# Fitting a minibinder to an acetyltransferase surface

A surface that mixes exposed hydrophobic groups with charges of both signs poses an awkward problem: a binder has to cover the greasy parts without stranding the polar ones away from water. This site on UDP-4-amino-4,6-dideoxy-N-acetyl-beta-L-altrosamine N-acetyltransferase, from Planococcaceae, was such a surface, with aromatic rings and a leucine set among glutamates, lysines and an arginine.

Target sequence: MKHRTTIRKQQVEFVDATKEHMQLIYKWRNQLFIREVMYNSEHLQWEYHIKWFENNLIDDQVYMKILYYEGMPYGLANFRLTDNQSNLGEWGFYIGVKEAPKGMGMLLGYYMLQFLFEEVMIRKVCAEVIDYNERSLHFHKKVGFTQDGLLRKHILKNGEYCDIYLFSIFKDEWLKMKSELEKMLFTE

Starting minibinder, 68 residues: VPESLAGGPGQPPDRDFLEGDFAYLEKRPKVKFAEEYVRALEPYRDSPEFRDLYARFRALLRKAIAAQ

In silico complex, binder last:
């Protein structure tokens, strides 16, 4: 029998990352199950992480958000505005807890897209996904991202060249899918 | 020069972090990552707190090599 836990919207906090999250994000990012789906699979050094994190905190074209559920932090979402005139950028996110409750990935993605499209007023959100990152591929297809392209044999990972999927979604496409995502997340 | 698998400089290894990566790697043994953790834990091989974990990663490395 499959146990189903309903996500309670009132138990969600979606907050800006702060310096207090620096060590948490460092630990999350360096876990093997996270590193294996990043372009850089090496264990990041602390000094590199500090510079990266502090630079992102002060960059007004970067949004870093942390998902809390029932008072516990579960994941990080990032967005970088890459073309200000075209009002588009690249996003990424991960759940940093290996044994997280079911639905945390979709929950994080939902709140980040809501924030980007409805508060920041972004026009287009883009993603790059390594071909073996099946969880991310499933997420982007399920939310209604369109595949814009494929970078054939683009990066070298563990002795093999991997494809990179290019996805994007527009604000109006998000708004069309939003109610279905809410039903999946908040309805039994 | 151990890489901090637990936190920033001057912090001891984080056991919960290492247990999580051990469990992940145990299901998917890879020589590269097993070697990484053995190397990082080498300074702690005689530590009462971490010597068992060091031994476990060494055993995992031998298993990963045998599976190649």
């Amino acid at each position: 029998m499959k146990h189903r836990t309903t996500i309670r919207k009132q138990q969600v906090e979606f907050v800006d990352a702060t310096k207090e999250h620096m060590q948490l994000i460092y630990k999350w990012r360096n876990q093997l199950f996270i590193r294996e789906v990043m372009y850089n699979s090496e264990h990041l050094q602390w000094e590199y992480h500090i510079k990266w994190f502090e630079n992102n905190l002060i960059d007004d074209q970067v949004y870093m958000k942390i998902l809390y559920y029932e008072g516990m932090p579960y994941g990080l979402a990032n967005f970088r505005l890459t073309d200000n005139q075209s009002n588009l950028g690249e996003w990424g996110f991960y759940i940093g807890v290996k044994e997280a409750p079911k639905g945390m990935g979709m929950l994080l993605g939902y709140y980040m897209l809501q924030f980007l499209f409805e508060e920041v007023m972004i026009r287009k959100v883009c993603a790059e996904v390594i071909d073996y990152n099946e969880r991310s591929l499933h997420f982007h297809k399920k939310v209604g991202f369109t595949q814009d392209g494929l970078l054939r044999k683009h990066i070298l990972k563990n002795g093999e060249y991997c494809d990179i999927y290019l996805f994007s979604i527009f604000k109006d496409e998000w708004l069309k899918m939003k109610s279905e995502l809410e039903k999946m997340l908040f309805t039994e | 020069v151990p890489e901090s698998l637990a936190g920033g400089p001057g912090q001891p290894p984080d056991r919960d972090f290492l247990e999580g990566d051990f469990a992940y790697l145990e299901k998917r043994p890879k020589v590269k990552f097993a070697e990484e953790y053995v190397r990082a834990l080498e300074p702690y091989r005689d530590s009462p707190e971490f010597r068992d974990l060091y031994a476990r990663f060494r055993a995992l490395l031998r298993k990963a090599i045998a599976a190649q």

The binder met the site with an N-terminal loop and two helices. All structures and outcomes here were computed by a structure prediction model, and nothing was measured in a laboratory. Each mutant was compared with the parent, meaning the best design up to that point.

## The N-terminal loop and the first helix

Replacing binder Ala6 with Gly made no real difference to the prediction, and the parent was kept. Both residues only grazed target Lys27, so the methyl group probably contributed little. Elsewhere, binder Glu3 settled against target Gln45, while binder Leu5 left target His43.

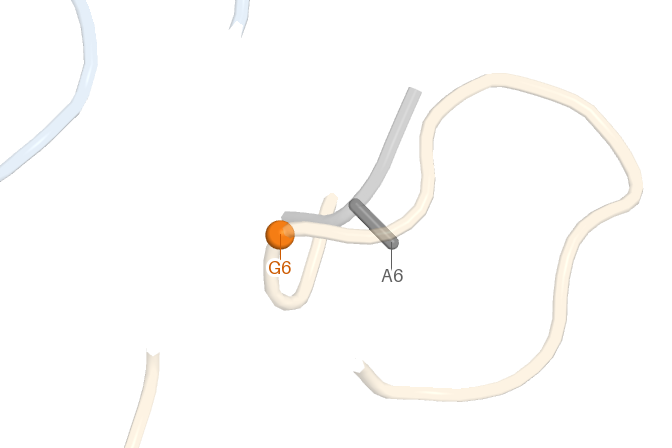
Ala6 to Gly, with old side chains gray, new ones orange and target residues blue in the close-ups, though no target residue is near enough to appear here. Each close-up shows one of several predicted models, with close polar atoms joined by dashes; the text counts only contacts that most of the models share.

Binder Gly8 to Leu improved the modelled interface, and this mutant became the parent. Glycine had only skimmed target Gln23, Tyr26 and Trp46, whereas leucine packed against Gln23 and Trp46. The backbone of binder Ala6 also gained a hydrogen bond to target His43. The larger nonpolar side chain plausibly covered surface that glycine had left exposed.

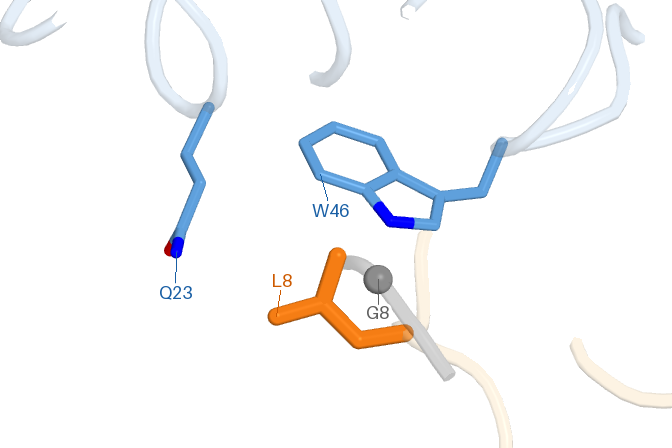
Gly8 to Leu, beside target Gln23 and Trp46.

With Leu25 to Ala, in the binder's first helix, the mutant came out level and was not adopted. Packing on target Leu32 dwindled to a light touch, while the backbone of binder Gly20 gained a hydrogen bond to target Lys98. Either the lost packing mattered little or the new bond offset it.

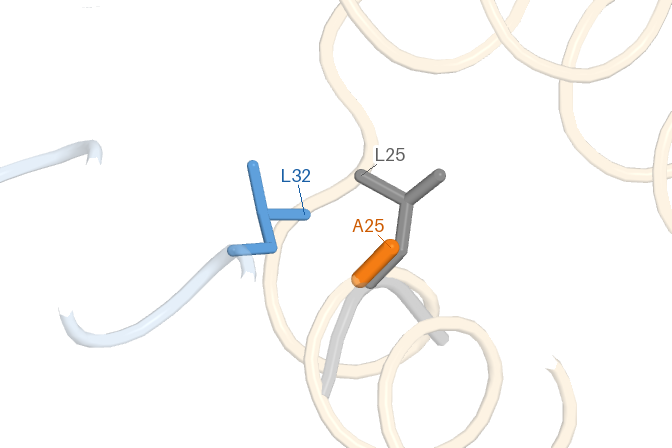
Leu25 to Ala, next to target Leu32.

Binder Pro9 to Leu came out behind in the prediction. Proline had rested on target Trp46, but the mutant could not be placed reliably. Proline restricts the backbone and often sits well against aromatic rings, so leucine may have supplied hydrophobicity without the necessary shape.

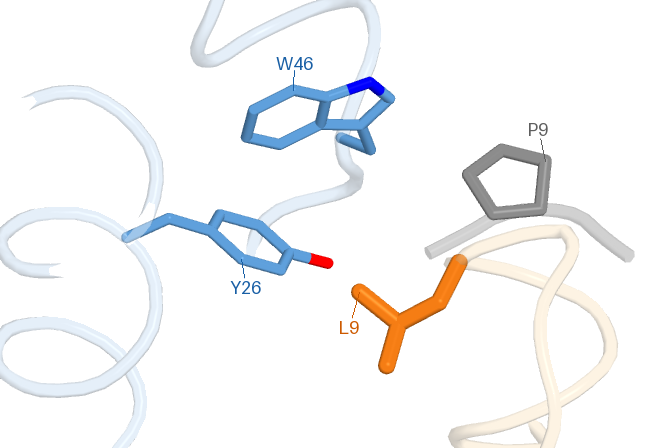
Pro9 to Leu, overlaid on the parent's pose, with target Tyr26 and Trp46.

Changing binder Leu8 to Phe left the modelled interface about as good as before, so leucine stayed. The ring kept the contacts with target Gln23 and Trp46 and extended to Tyr26 and Lys27. That wider reach brought no evident benefit, suggesting that leucine already covered the useful surface.

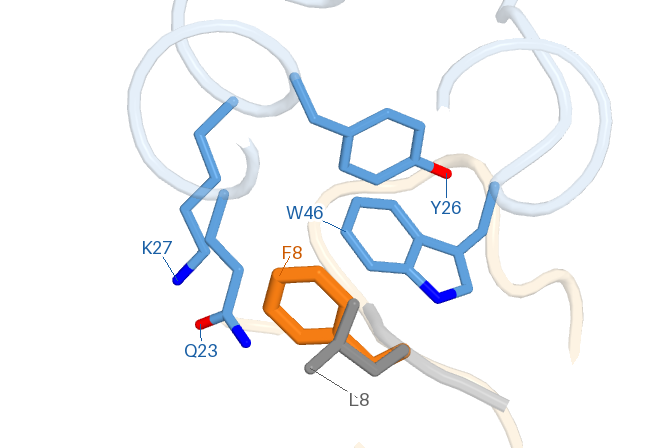
Leu8 to Phe, among target Gln23, Tyr26, Lys27 and Trp46.

## The second helix and the loop

When binder Ala23 to Met was combined with Tyr37 to Trp, the modelled interface deteriorated sharply. Ala23 had scarcely reached target Lys98, while Tyr37 had hydrogen-bonded to target Arg35. Tryptophan lacks tyrosine's hydroxyl and both replacements added bulk, but the mutant's placement was uncertain and neither could be blamed alone.

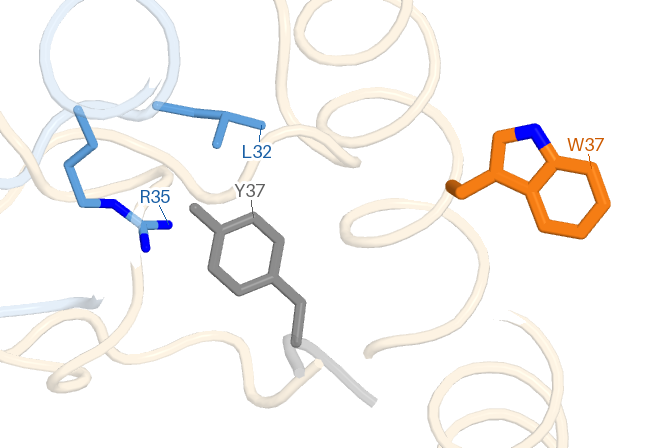
Tyr37 to Trp, overlaid on the parent's pose, with target Leu32 and Arg35.

Binder Glu3 to Ser together with Phe33 to Trp came out ahead, and both were carried forward. Position 3 had no stable contact before or after. Phenylalanine had packed on target Leu32; tryptophan kept that contact, reached target Ser41 and hydrogen-bonded to target Glu36. An indole offers both a broad nonpolar face and an NH donor, which suits a leucine beside a carboxylate. That made it the likelier contributor, although it was never tested alone.

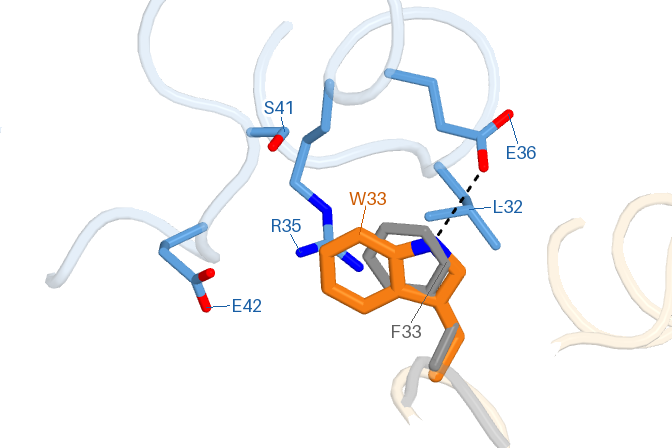
Phe33 to Trp, with target Leu32, Arg35, Glu36, Ser41 and Glu42.

The binder mutant carrying Leu5 to Arg and Leu8 to Lys fell far behind. In the parent, Leu5 lay against target His43, and Leu8 against target Gln23, Tyr26 and Trp46. No dependable arrangement emerged for the mutant. Burying charges where leucines had been was probably costly, though the two effects could not be separated.

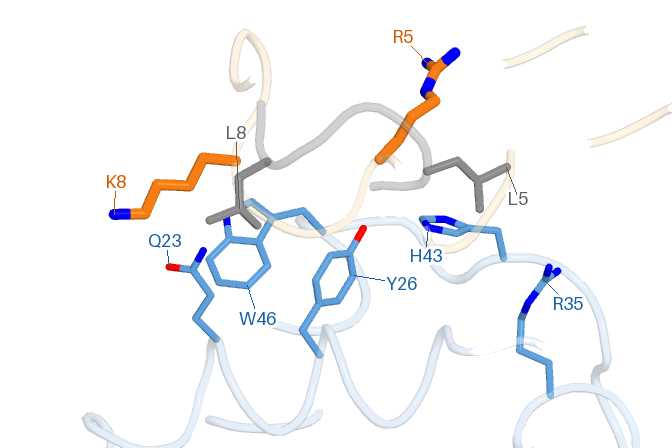
Leu5 to Arg and Leu8 to Lys, with target Gln23, Tyr26, Arg35, His43 and Trp46.

Binder Ser4 to Ala left the prediction essentially unchanged and was not retained. Serine had brushed target Tyr26 and His43, and alanine made no lasting contact. Farther along, binder Arg28 gained a salt bridge to target Glu36. The serine hydroxyl appeared dispensable in this parent.

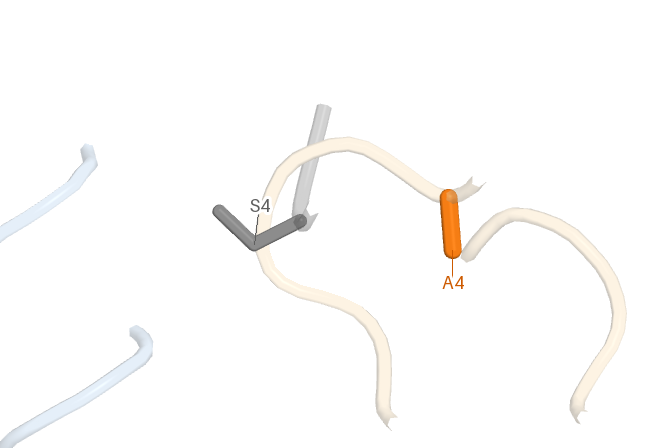
Ser4 to Ala, with the parent overlaid on the mutant's pose and no target residue close enough to draw.

Pairing binder Leu5 to Ala with Trp33 to Tyr made the modelled interface deteriorate. Alanine hardly reached target His43, where leucine had packed. Tyrosine lay against target Leu32 and Glu36 but lacked tryptophan's hydrogen bond to that glutamate and its contact with target Ser41. Losses at either position could have explained the result.

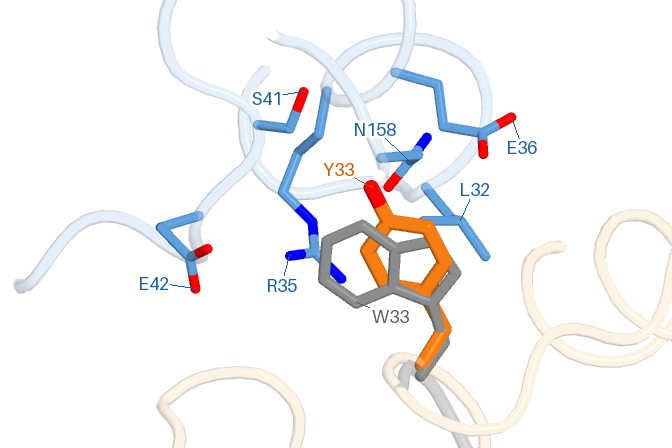
Trp33 to Tyr, with target Leu32, Arg35, Glu36, Ser41, Glu42 and Asn158.

Binder Leu5 to Gln plus Glu36 to Pro came out far behind, without a trustworthy pose. Leu5 had packed on target His43, and the binder's Glu36 had formed a salt bridge with target Arg35, despite lying near the like-charged target Glu42. Proline removed that charge and may have distorted the second helix, while glutamine made the loop more polar. Either could have done the damage.

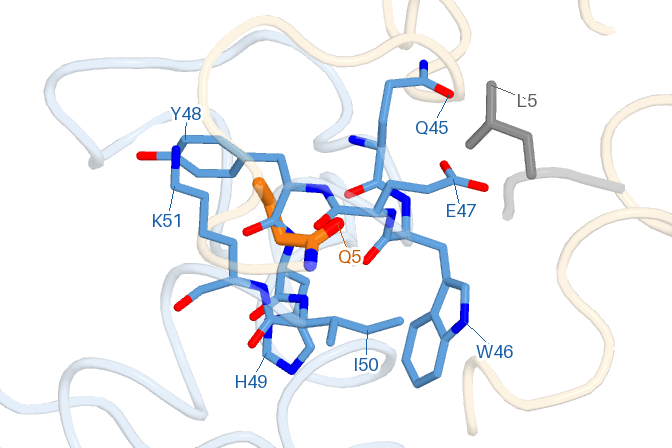
Leu5 to Gln, overlaid on the parent's pose, with the target stretch from Gln45 to Lys51.

## Around target Trp46, Lys27 and His43

The modelled interface deteriorated greatly with binder Pro9 to Lys. The parent's proline sat on target Trp46, whereas the mutant's position was unresolved. Since nonpolar leucine had also fallen behind here, charge was unlikely to be the whole explanation, and the compact, rigid ring probably mattered.

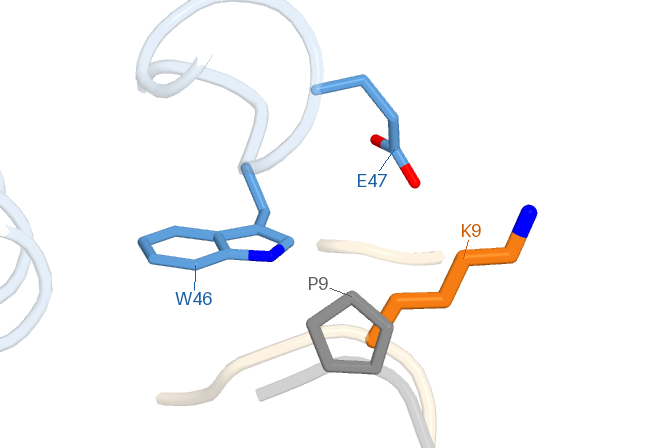
Pro9 to Lys, near target Trp46 and Glu47.

Phe17 to Asp, in the binder's first helix, put the mutant far behind the parent. The ring had lain across target Lys27, Asn30 and Gln31, and the model could not settle where the mutant belonged. Polar residues still have carbon atoms to pack against, and a short carboxylate presumably could not replace that coverage, even with a lysine nearby.

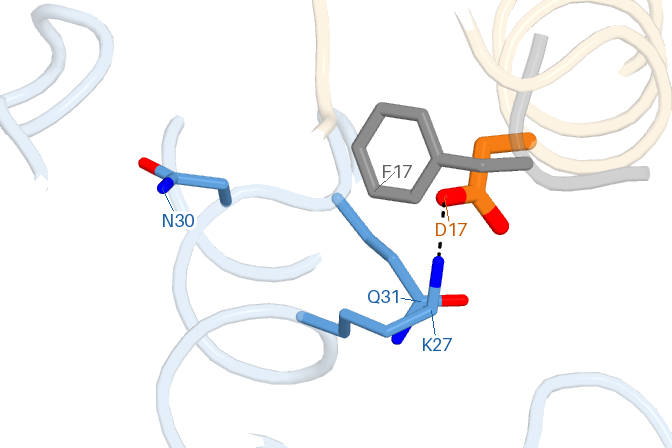
Phe17 to Asp, with target Lys27, Asn30 and Gln31.

On its own, binder Leu5 to Lys caused a large deterioration in the modelled interface. Lysine still packed on target His43, as leucine had. Binder Leu8 gained contact with target Lys27, and binder Phe17 exchanged target Asn30 for Trp28. These contacts did not explain the decline, although a positive charge in the neighbourhood of target Arg35 may have been unfavorable.

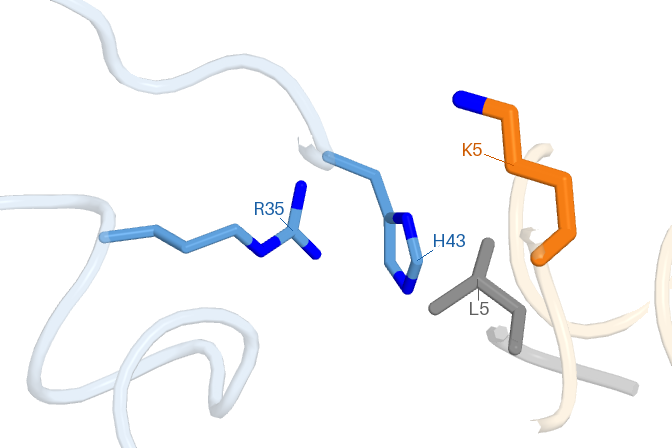
Leu5 to Lys, beside target Arg35 and His43.

Binder Ser4 to Leu with Pro9 to Phe finished far behind in the prediction. Serine had only lightly touched target Tyr26 and His43, proline had packed on target Trp46, and the new residues could not be located with confidence. The result fitted a preference for proline at position 9, though the added leucine might also have hurt.

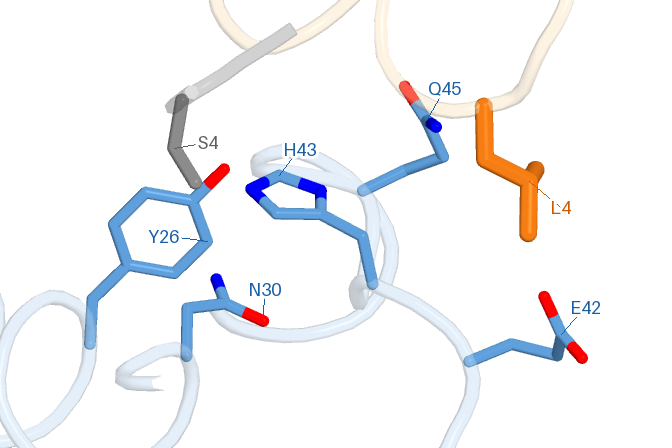
Ser4 to Leu, overlaid on the parent's pose, with target Tyr26, Asn30, Glu42, His43 and Gln45.

## Polar contacts of the loops and first helix

Combining binder Ser3 to Asp with Lys30 to Arg produced no appreciable change, and the parent stood. Unlike serine, which had no settled partner, aspartate hydrogen-bonded to target Tyr26 and the backbone of Trp46, and packed on Gln45 and Trp46. Arginine, however, lost lysine's salt bridge to target Glu36 and only grazed that residue and Asn158. Gain and loss may have cancelled.

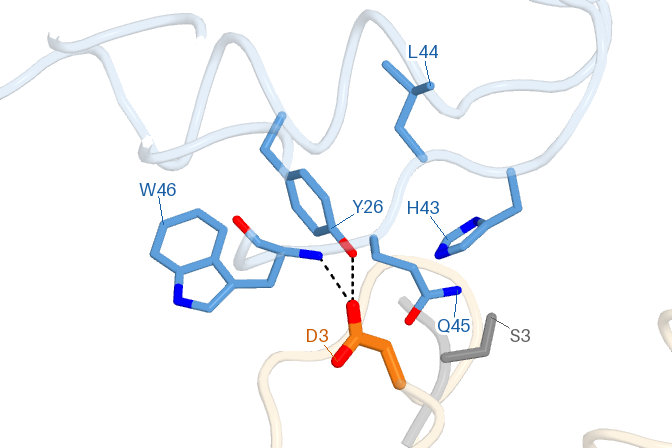
Ser3 to Asp, with target Tyr26, His43, Leu44, Gln45 and Trp46.

Binder Asp21 to Met came out far behind. Aspartate had packed on target Gln31 and Leu32 and hydrogen-bonded to the Leu32 backbone, while the mutant had no reliable placement. Methionine is a poor hydrogen-bond acceptor, so it may have left a target backbone NH without a partner.

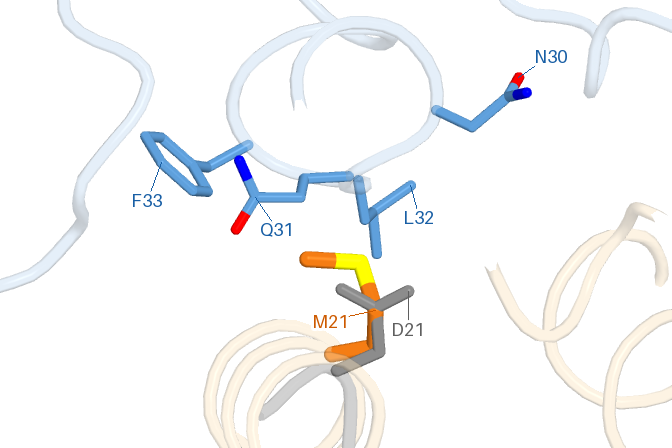
Asp21 to Met, with target Asn30, Gln31, Leu32 and Phe33.

With binder Gly7 to Asn and Asp21 to Glu, the modelled interface improved greatly, and both replacements were kept. Asparagine just brushed target Tyr26, where glycine had made no consistent contact. Glutamate no longer packed on target Leu32, but kept the bond to its backbone and the Gln31 contact, and added a salt bridge to target Lys98. Its extra methylene plausibly let the carboxylate reach both partners, although Asn7 may have shared the credit.

Other contacts shifted too. The backbone of binder Ser3 bonded to target His43 as binder Leu5 lost its packing there, and binder Tyr37 traded its hydrogen bond to target Arg35 for packing on target Leu32.

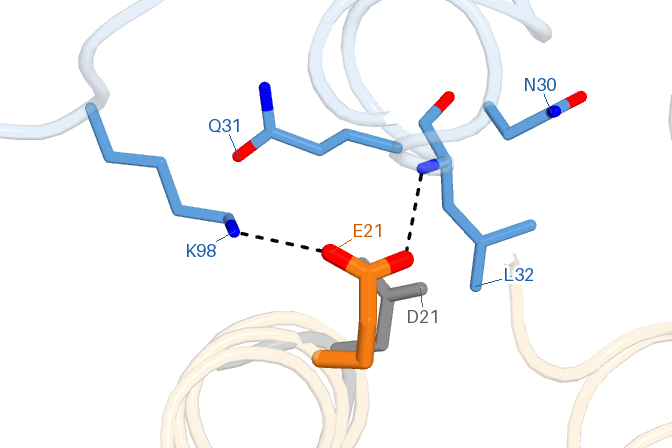
Asp21 to Glu, with target Asn30, Gln31, Leu32 and Lys98.

## The whole interface

That mutant was the best design overall, far ahead of the start and with a confidently predicted interface. It carried Glu3 to Ser, Gly7 to Asn, Gly8 to Leu, Asp21 to Glu and Phe33 to Trp.

Final sequence: VPSSLANLPGQPPDRDFLEGEFAYLEKRPKVKWAEEYVRALEPYRDSPEFRDLYARFRALLRKAIAAQ

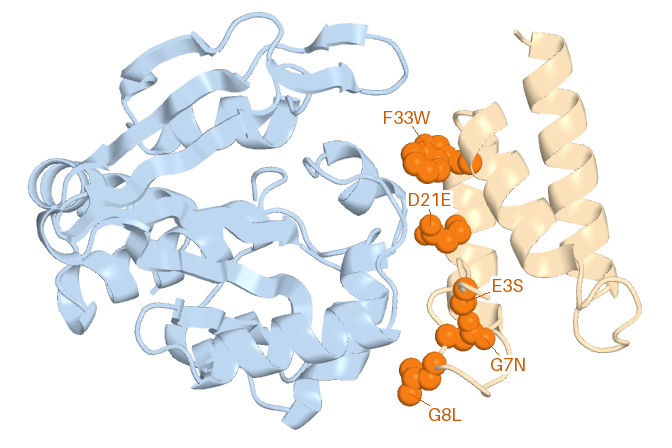
The final complex, with the target pale blue, the binder pale orange and the side chains that differ from the start as orange spheres.

In the binder's loop, the predictions favored a sizeable hydrophobic residue at position 8, either Leu or Phe, and proline at 9, both against target Trp46. In the first helix, they favored Phe17 over target Lys27 and Gln31, and a carboxylate at 21 facing the backbone of target Leu32. In the second, they favored Trp33 spanning target Leu32 and Glu36. The specific preferences for binder Glu21 and Trp33 rested on paired replacements. Binder Asp14, Tyr24 and Lys32 also made contacts, but were never varied.

Particular replacements at binder positions 3, 4, 6, 25 and 30 were tolerated. The clearest things to avoid in the binder were losing Pro9, or placing lysine at 5, aspartate at 17 or methionine at 21; paired mutants also cast doubt on lysine at 8, proline at 36 and tryptophan at 37. Overall, the predictions favored nonpolar cover for the target's exposed rings and leucine, with polar groups long enough to meet the backbone and charges beside them.